The target was a DUF3024 domain-containing protein.

Target sequence: MPDAQAASWKHLPAPKKRVKLPFDAIYTAEQYARLRQGRIPAEMEDKWFIYLDDGVLRFHRSWTGIWIYALRLDAVGDQWRAHDAWVNREADQYGCTDLETDRKLLARLVDGLLAAPRG

Starting nanobody, numbered sequentially along the chain: DVQLVESGGGLVQAGGSLGLSCAASGTIAKYYSMGWYRQAPGKQREMVATSLTDGTANYADSAKGRFTISRDNAKNTVYLQMNSLKPEDTAVYYCNYVYDRYGQTIEFYWGQGTQVTVSS

The predicted pose of the binder on its target:
Amino acid sequence: MPDAQAASWKHLPAPKKRVKLPFDAIYTAEQYARLRQGRIPAEMEDKWFIYLDDGVLRFHRSWTGIWIYALRLDAVGDQWRAHDAWVNREADQYGCTDLETDRKLLARLVDGLLAAPRG
Amino acid sequence: DVQLVESGGGLVQAGGSLGLSCAASGTIAKYYSMGWYRQAPGKQREMVATSLTDGTANYADSAKGRFTISRDNAKNTVYLQMNSLKPEDTAVYYCNYVYDRYGQTIEFYWGQGTQVTVSS
């Protein structure tokens, strides 16, 4: 399956209001390849569009295109560091205000990408 | 609550054109998706075209180059211009409104559907 790209699905630009989200992890090159693949919605029940562009893994709700999370990926030697995350805080776009809830959801989405079948 | 008012549909000859419109009213979110799905007898409902409030759109492969979705945000209305129609475009076309603000249940609203029939 091809890697998700900006043109793969509808999405909105970054929110005006956003806050830093604690997230810091190290991934192998193999894990990075899975993160880079992202997620292109295939069925109506697929609620996330996720793609990597310009070093930033971008997490959008599939239906409305709303950009919820960003996560920077930088090469560090032969590994990749995921860090410098933010979360949407525009109330008209995103209703969650609890950072721990957001941290857990971002982690779950990342884990879902890492566990996905190889394309 | 959101109400959808569809117009358009009908019988058209192959190669012809038809325009659909759908207006949303009620409690309309600032950020939402509207668009068109279709369902032929014995088949699953499939996306035809969807549009976000900034005009960004997705098209099914079967619609690309023939159909154009557009919107009038002042009226919360989307339009589907269907050109070069083929018999396989025959289906019930459903207008759709979706509001997804995470932390709440996703809100889906569907129109009643309008029949489009393309004769050879």

All structures and binding outcomes here were computed, and none was measured.

The first candidate carried Tyr31Phe/Asn58Gln/Thr105Asp. Tyr31 in CDR1 had packed against the target's Asp92 and Gln93, Asn58 in CDR2 had touched its Trp9 and Lys10 and hydrogen-bonded to the Lys10 backbone, and Thr105 in CDR3 had no steady partner. Given these substitutions, the binder was predicted to bind better, and all were kept. Their contacts were unchanged, leaving the gain unexplained.

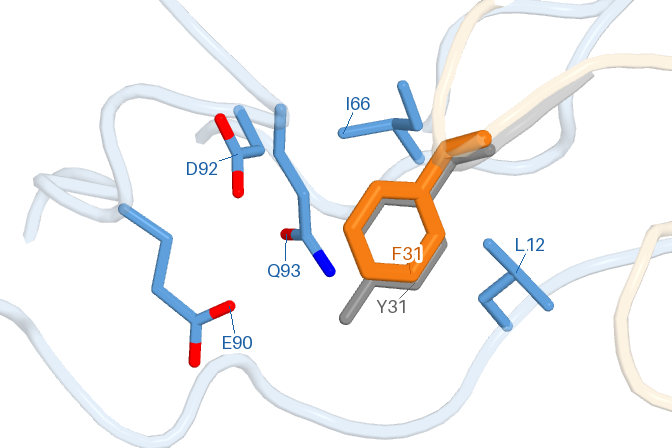
Tyr31Phe near the target's Asp92 and Gln93, with the old side chain gray, the new one orange and target residues blue. Here and below, any dashes link polar atoms that lie close in one sampled model; some don't hold up in repeat predictions, and the text doesn't count them.

Next came Gln58Asn/Phe108Met. Gln58 had held the target's Trp9 and Lys10, and Phe108 in CDR3 had rested on its Trp63. Honestly, the prediction looked like a step backward. Met108 still reached Trp63, but the shorter Asn58 missed the backbone hydrogen bond to Lys10. That loss or the missing aromatic ring could have been responsible.

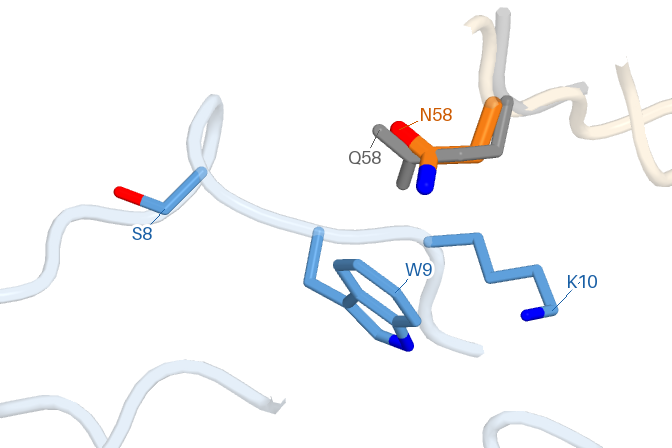
Gln58Asn beside the target's Trp9 and Lys10.

Before Phe31Tyr/Ser33Asn/Tyr102Lys, Phe31 had touched the target's Asp92 and Gln93, Ser33 in CDR1 had hydrogen-bonded to its Trp63 backbone, and Tyr102 in CDR3 had lain against its Gly95 and Cys96. With these included, the binder was expected to fall far short of the best design so far. It could not be placed reliably on the target, so the cause stayed unclear.

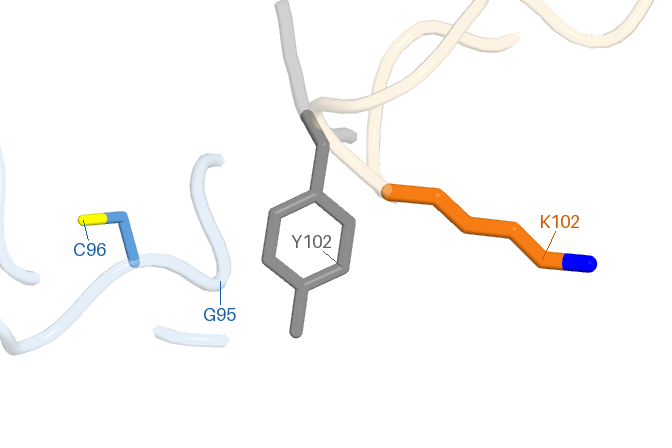
Tyr102Lys laid onto the earlier design's pose, near the target's Gly95 and Cys96.

Phe31Tyr/Tyr32Ile/Leu52Met altered the same Phe31, along with Tyr32, which had grazed the target's Thr64, and Leu52 in CDR2, which had nestled among its Lys10, His11, Leu12 and Thr64. The predicted classification was strongly affinity-reducing. Again no trustworthy pose emerged. Flexible methionine may have fitted worse than branched leucine, but its effect was not isolated.

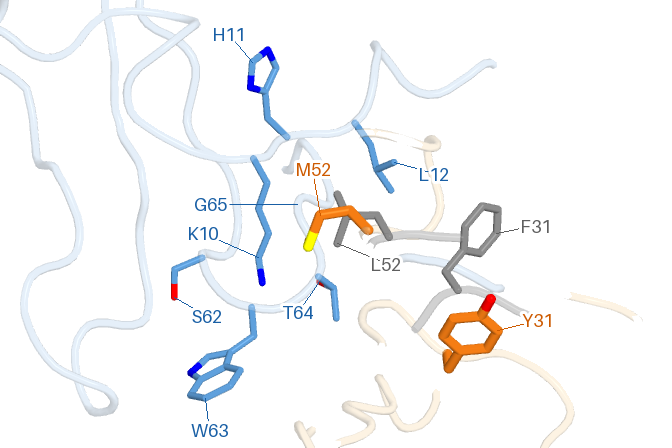
Leu52Met and Phe31Tyr laid onto the earlier design's pose, near the target's Lys10, His11, Leu12 and Thr64.

Tyr32Asn/Thr50Val replaced the lightly engaged Tyr32 and a CDR2 threonine that had hydrogen-bonded to the target's Lys10. This variant was expected to bind more tightly, and both substitutions were carried forward. Asn32 still only grazed the target's Thr64, which the binder's Ser33 now packed against, and Val50 packed on Lys10. Lysine's long hydrocarbon stem can suit a nonpolar neighbor, though either substitution might have supplied the gain.

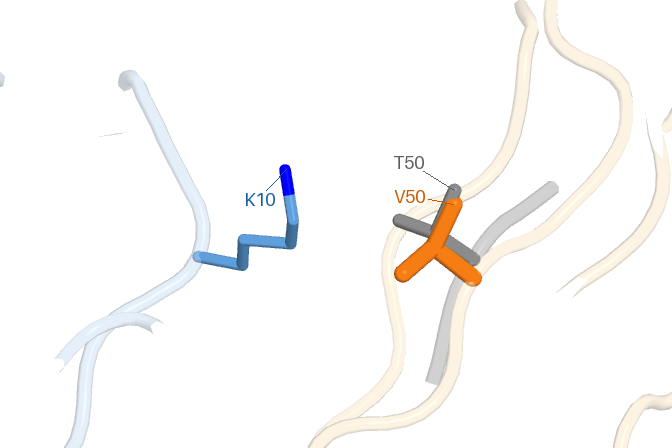
Thr50Val beside the target's Lys10.

Asn32Lys/Val50Ile revisited those positions, next to the target's Thr64 and Lys10 respectively. Given this pair, the binder was predicted to bind about the same, and neither was kept. Ile50 still packed on Lys10, while Lys32 found no steady partner and the binder's Lys30 and Ser33 lost some packing. Position 50 apparently tolerated either branched nonpolar residue.

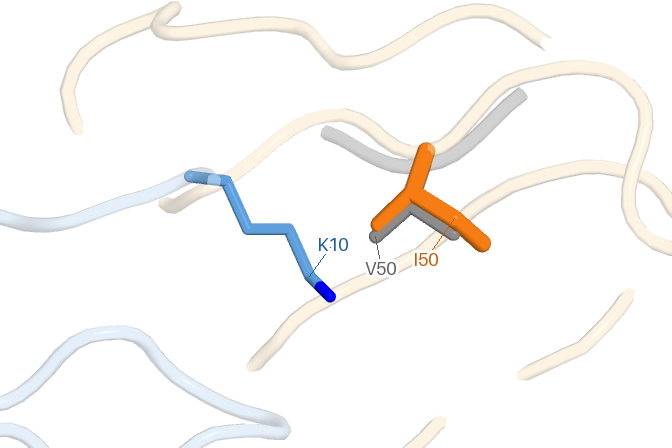
Val50Ile beside the target's Lys10.

Thr53Tyr changed a CDR2 residue with no steady target contact. In the model it looked like an improvement, and it joined the best design so far. Tyr53 made no steady contact either. However, the binder's Tyr99 gained a hydrogen bond to the backbone of the target's Asp92, while the binder's Lys30 lost its packing and salt bridge there. The benefit was probably indirect, perhaps through a shift in the loops.

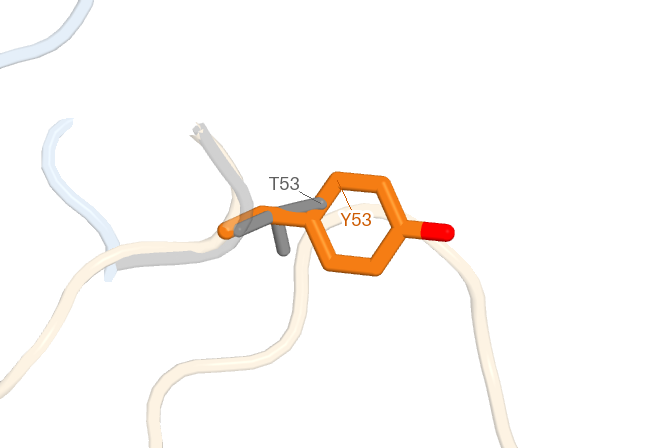
Thr53Tyr, with no target residue close enough to be drawn.

Phe31Asn/Tyr99Ser/Tyr102Leu replaced three aromatic residues. Phe31 had packed on the target's Asp92 and Gln93, Tyr99 had bonded to Asp92, and Tyr102 had touched its Arg61, Tyr94 and Leu105 while pairing backbones with Gly95. As long as these were included, the binder was predicted to underperform. Asn31 hydrogen-bonded to the Asp92 backbone and the Lys30 salt bridge returned, but Ser99 merely brushed the target's Thr64. Leu102 kept its packing and added the target's Trp48, yet lost the Gly95 bond. The gains apparently did not cover the losses.

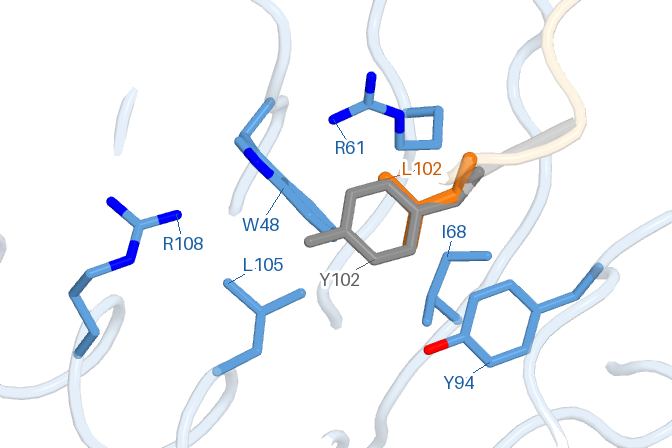
Tyr102Leu among the target's Trp48, Arg61, Tyr94 and Leu105.

Leu52Thr altered only the leucine seated among the target's Lys10, His11, Leu12 and Thr64. Its computed classification was sharply affinity-reducing. Thr52 retained Lys10 and Leu12 but lost His11 and Thr64, and new packing elsewhere did not compensate. The smaller, more polar side chain probably could not bridge these two target loops.

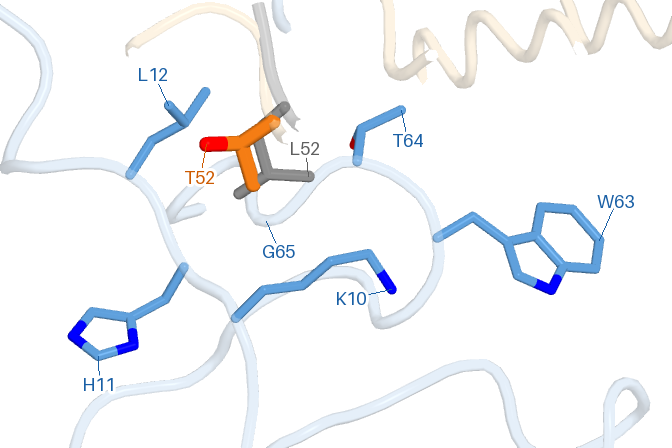
Leu52Thr near the target's Lys10, His11, Leu12 and Thr64.

Thr56Gln lengthened a CDR2 residue that had only skimmed the target's His11. The variant was expected to bind far less tightly than the best design so far. Gln56 gained a hydrogen bond to the His11 backbone, and the binder's Tyr102 reached the target's Ile68, so the contacts did not explain the drop.

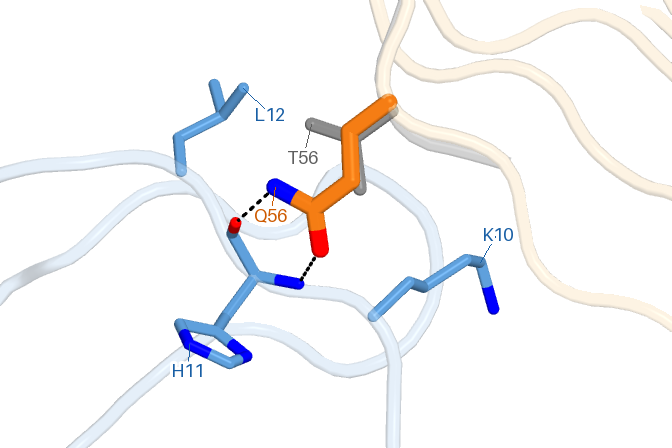
Thr56Gln beside the target's Lys10, His11 and Leu12.

Ser33Arg/Tyr99Ser/Tyr102His changed residues that had hydrogen-bonded to the target's backbone at Trp63, Asp92 and Gly95 respectively. Given these substitutions, the binder was predicted to bind much worse. No dependable pose was found. Arginine may have been too bulky for serine's place, but the other substitutions could equally have mattered.

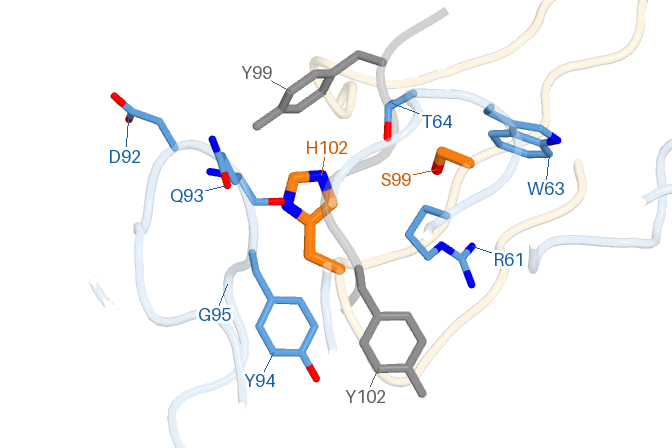
Tyr102His and Tyr99Ser near the target's Arg61, Asp92, Tyr94 and Gly95.

Before Phe31Leu/Ile106Asn, Phe31 had covered the target's Asp92 and Gln93, and Ile106 in CDR3 had leaned on its Lys47. The modelled result looked like a step backward. Leu31 touched only Gln93, and Asn106 had no steady partner. Reduced nonpolar packing at either site was a plausible cause.

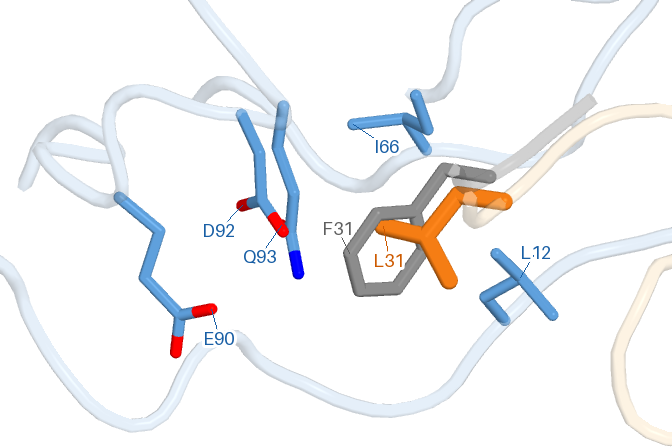
Phe31Leu near the target's Asp92 and Gln93.

Gln58Leu/Arg101Ile removed the glutamine bonded to the target's Lys10 backbone and a CDR3 arginine that had bonded to its Ala91 backbone and lain along Gln93, Tyr94 and Gly95. With this pair included, the binder was expected to trail the best design so far by a wide margin. Both replacements still packed against the target, but both hydrogen bonds vanished. Nonpolar side chains cannot supply such bonds, which probably mattered at one or both sites.

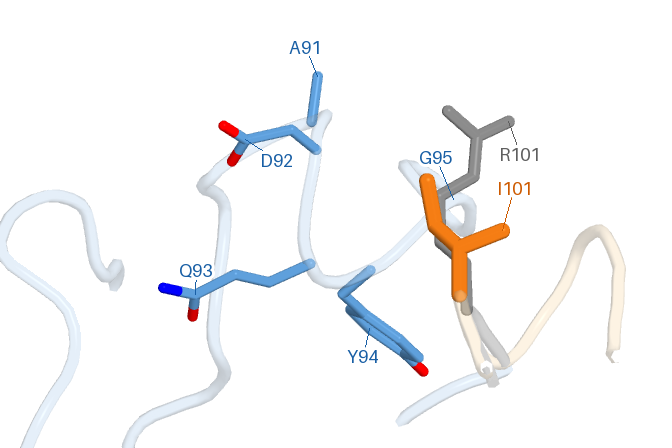
Arg101Ile beside the target's loop from Ala91 to Gly95.

Thr56Leu returned to the threonine that had skimmed the target's His11. The predicted classification was strongly affinity-reducing. Leu56 packed on the target's Lys10, so once more an added contact accompanied a large drop. Since polar glutamine and nonpolar leucine both fared badly, threonine's compact shape may have been what counted.

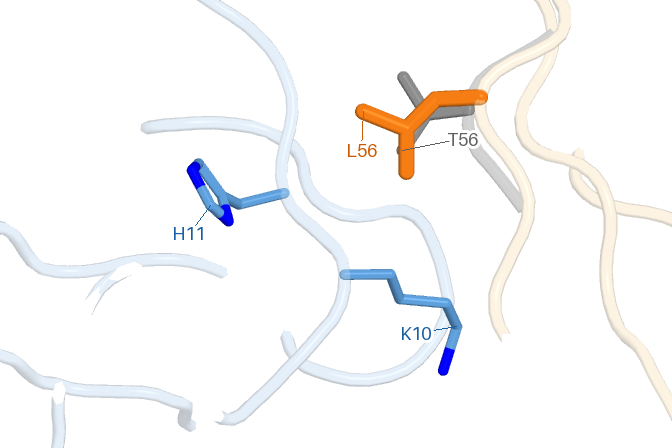
Thr56Leu beside the target's Lys10 and His11.

Asp100Gly/Tyr102Leu/Phe108Trp lay wholly in CDR3. Asp100 had formed a salt bridge with the target's Arg61, Tyr102 had touched its Arg61, Tyr94, Gly95 and Leu105, and Phe108 had rested on its Trp63. The variant was expected to bind much less tightly. Trp108 added the target's Met44, but Gly100 only brushed its Gln93, and Leu102 merely packed on Gly95. Losing the charge pair and the surrounding packing probably outweighed the larger ring.

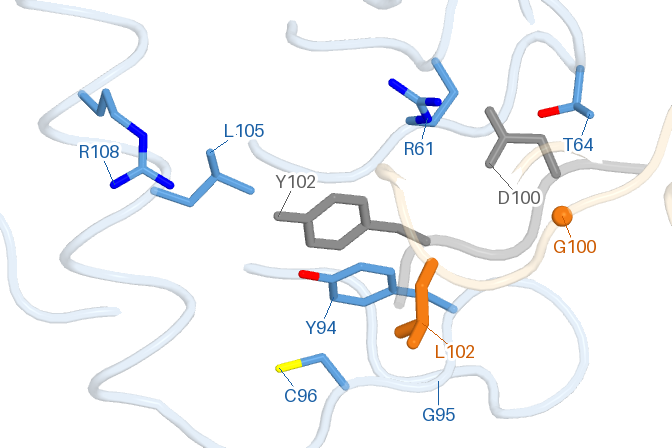
Tyr102Leu and Asp100Gly near the target's Arg61, Tyr94, Gly95 and Leu105.

Gln58Asn, now alone, shortened the side chain that had packed on the target's Trp9 and Lys10 and bonded to the Lys10 backbone. Given this substitution, the binder was predicted to bind far worse. Asn58 kept only its packing on Lys10. Asparagine had made all those contacts in the starting design, so glutamine's extra reach seemed to matter in the altered binder.

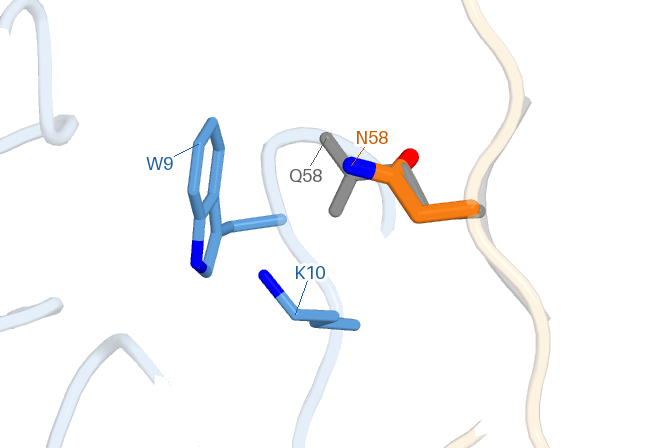
Gln58Asn next to the target's Trp9 and Lys10.

The best design overall carried Tyr31Phe/Tyr32Asn/Thr50Val/Thr53Tyr/Asn58Gln/Thr105Asp. It was predicted to bind far better than the starting nanobody, with a confidently modelled interface.

Final sequence: DVQLVESGGGLVQAGGSLGLSCAASGTIAKFNSMGWYRQAPGKQREMVAVSLYDGTAQYADSAKGRFTISRDNAKNTVYLQMNSLKPEDTAVYYCNYVYDRYGQDIEFYWGQGTQVTVSS

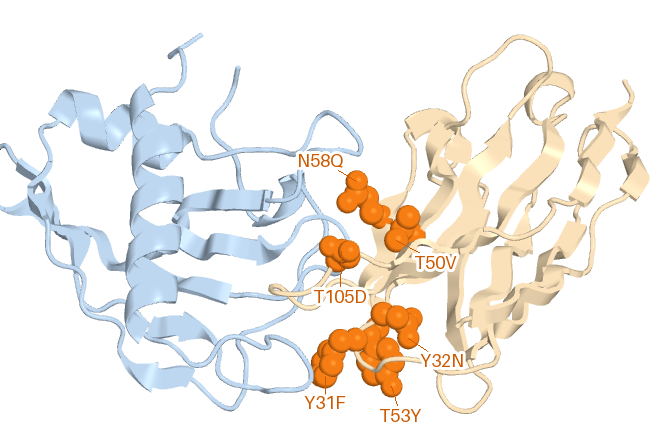
The final complex, with the target pale blue, the binder pale orange and side chains that differ from the start as orange spheres.

Against the target's loop from Trp9 to Leu12, the predictions favored a binder with leucine at 52 for packing, glutamine at 58 for a backbone hydrogen bond and compact threonine at 56, each supported by single substitutions. So was tyrosine at 53, despite its lack of steady contact. Valine or isoleucine suited position 50.

Elsewhere the evidence came from combined substitutions or retained contacts. Around the target's Trp63, the predictions favored the binder's small, hydrogen-bonding Ser33 and packing from Tyr37, Val98 and Phe108. The target's Arg61 paired with the binder's acidic Asp100, and its Lys47 with nonpolar Ile106. Along the target's Ala91 to Gly95, the favored binder residues were aromatic Phe31, Tyr99 and Tyr102 and the long, hydrogen-bonding Arg101. The predictions argued against shrinking residues 52 or 58, enlarging 56, or giving up hydrogen bonds to the target's backbone, even when a replacement added contacts.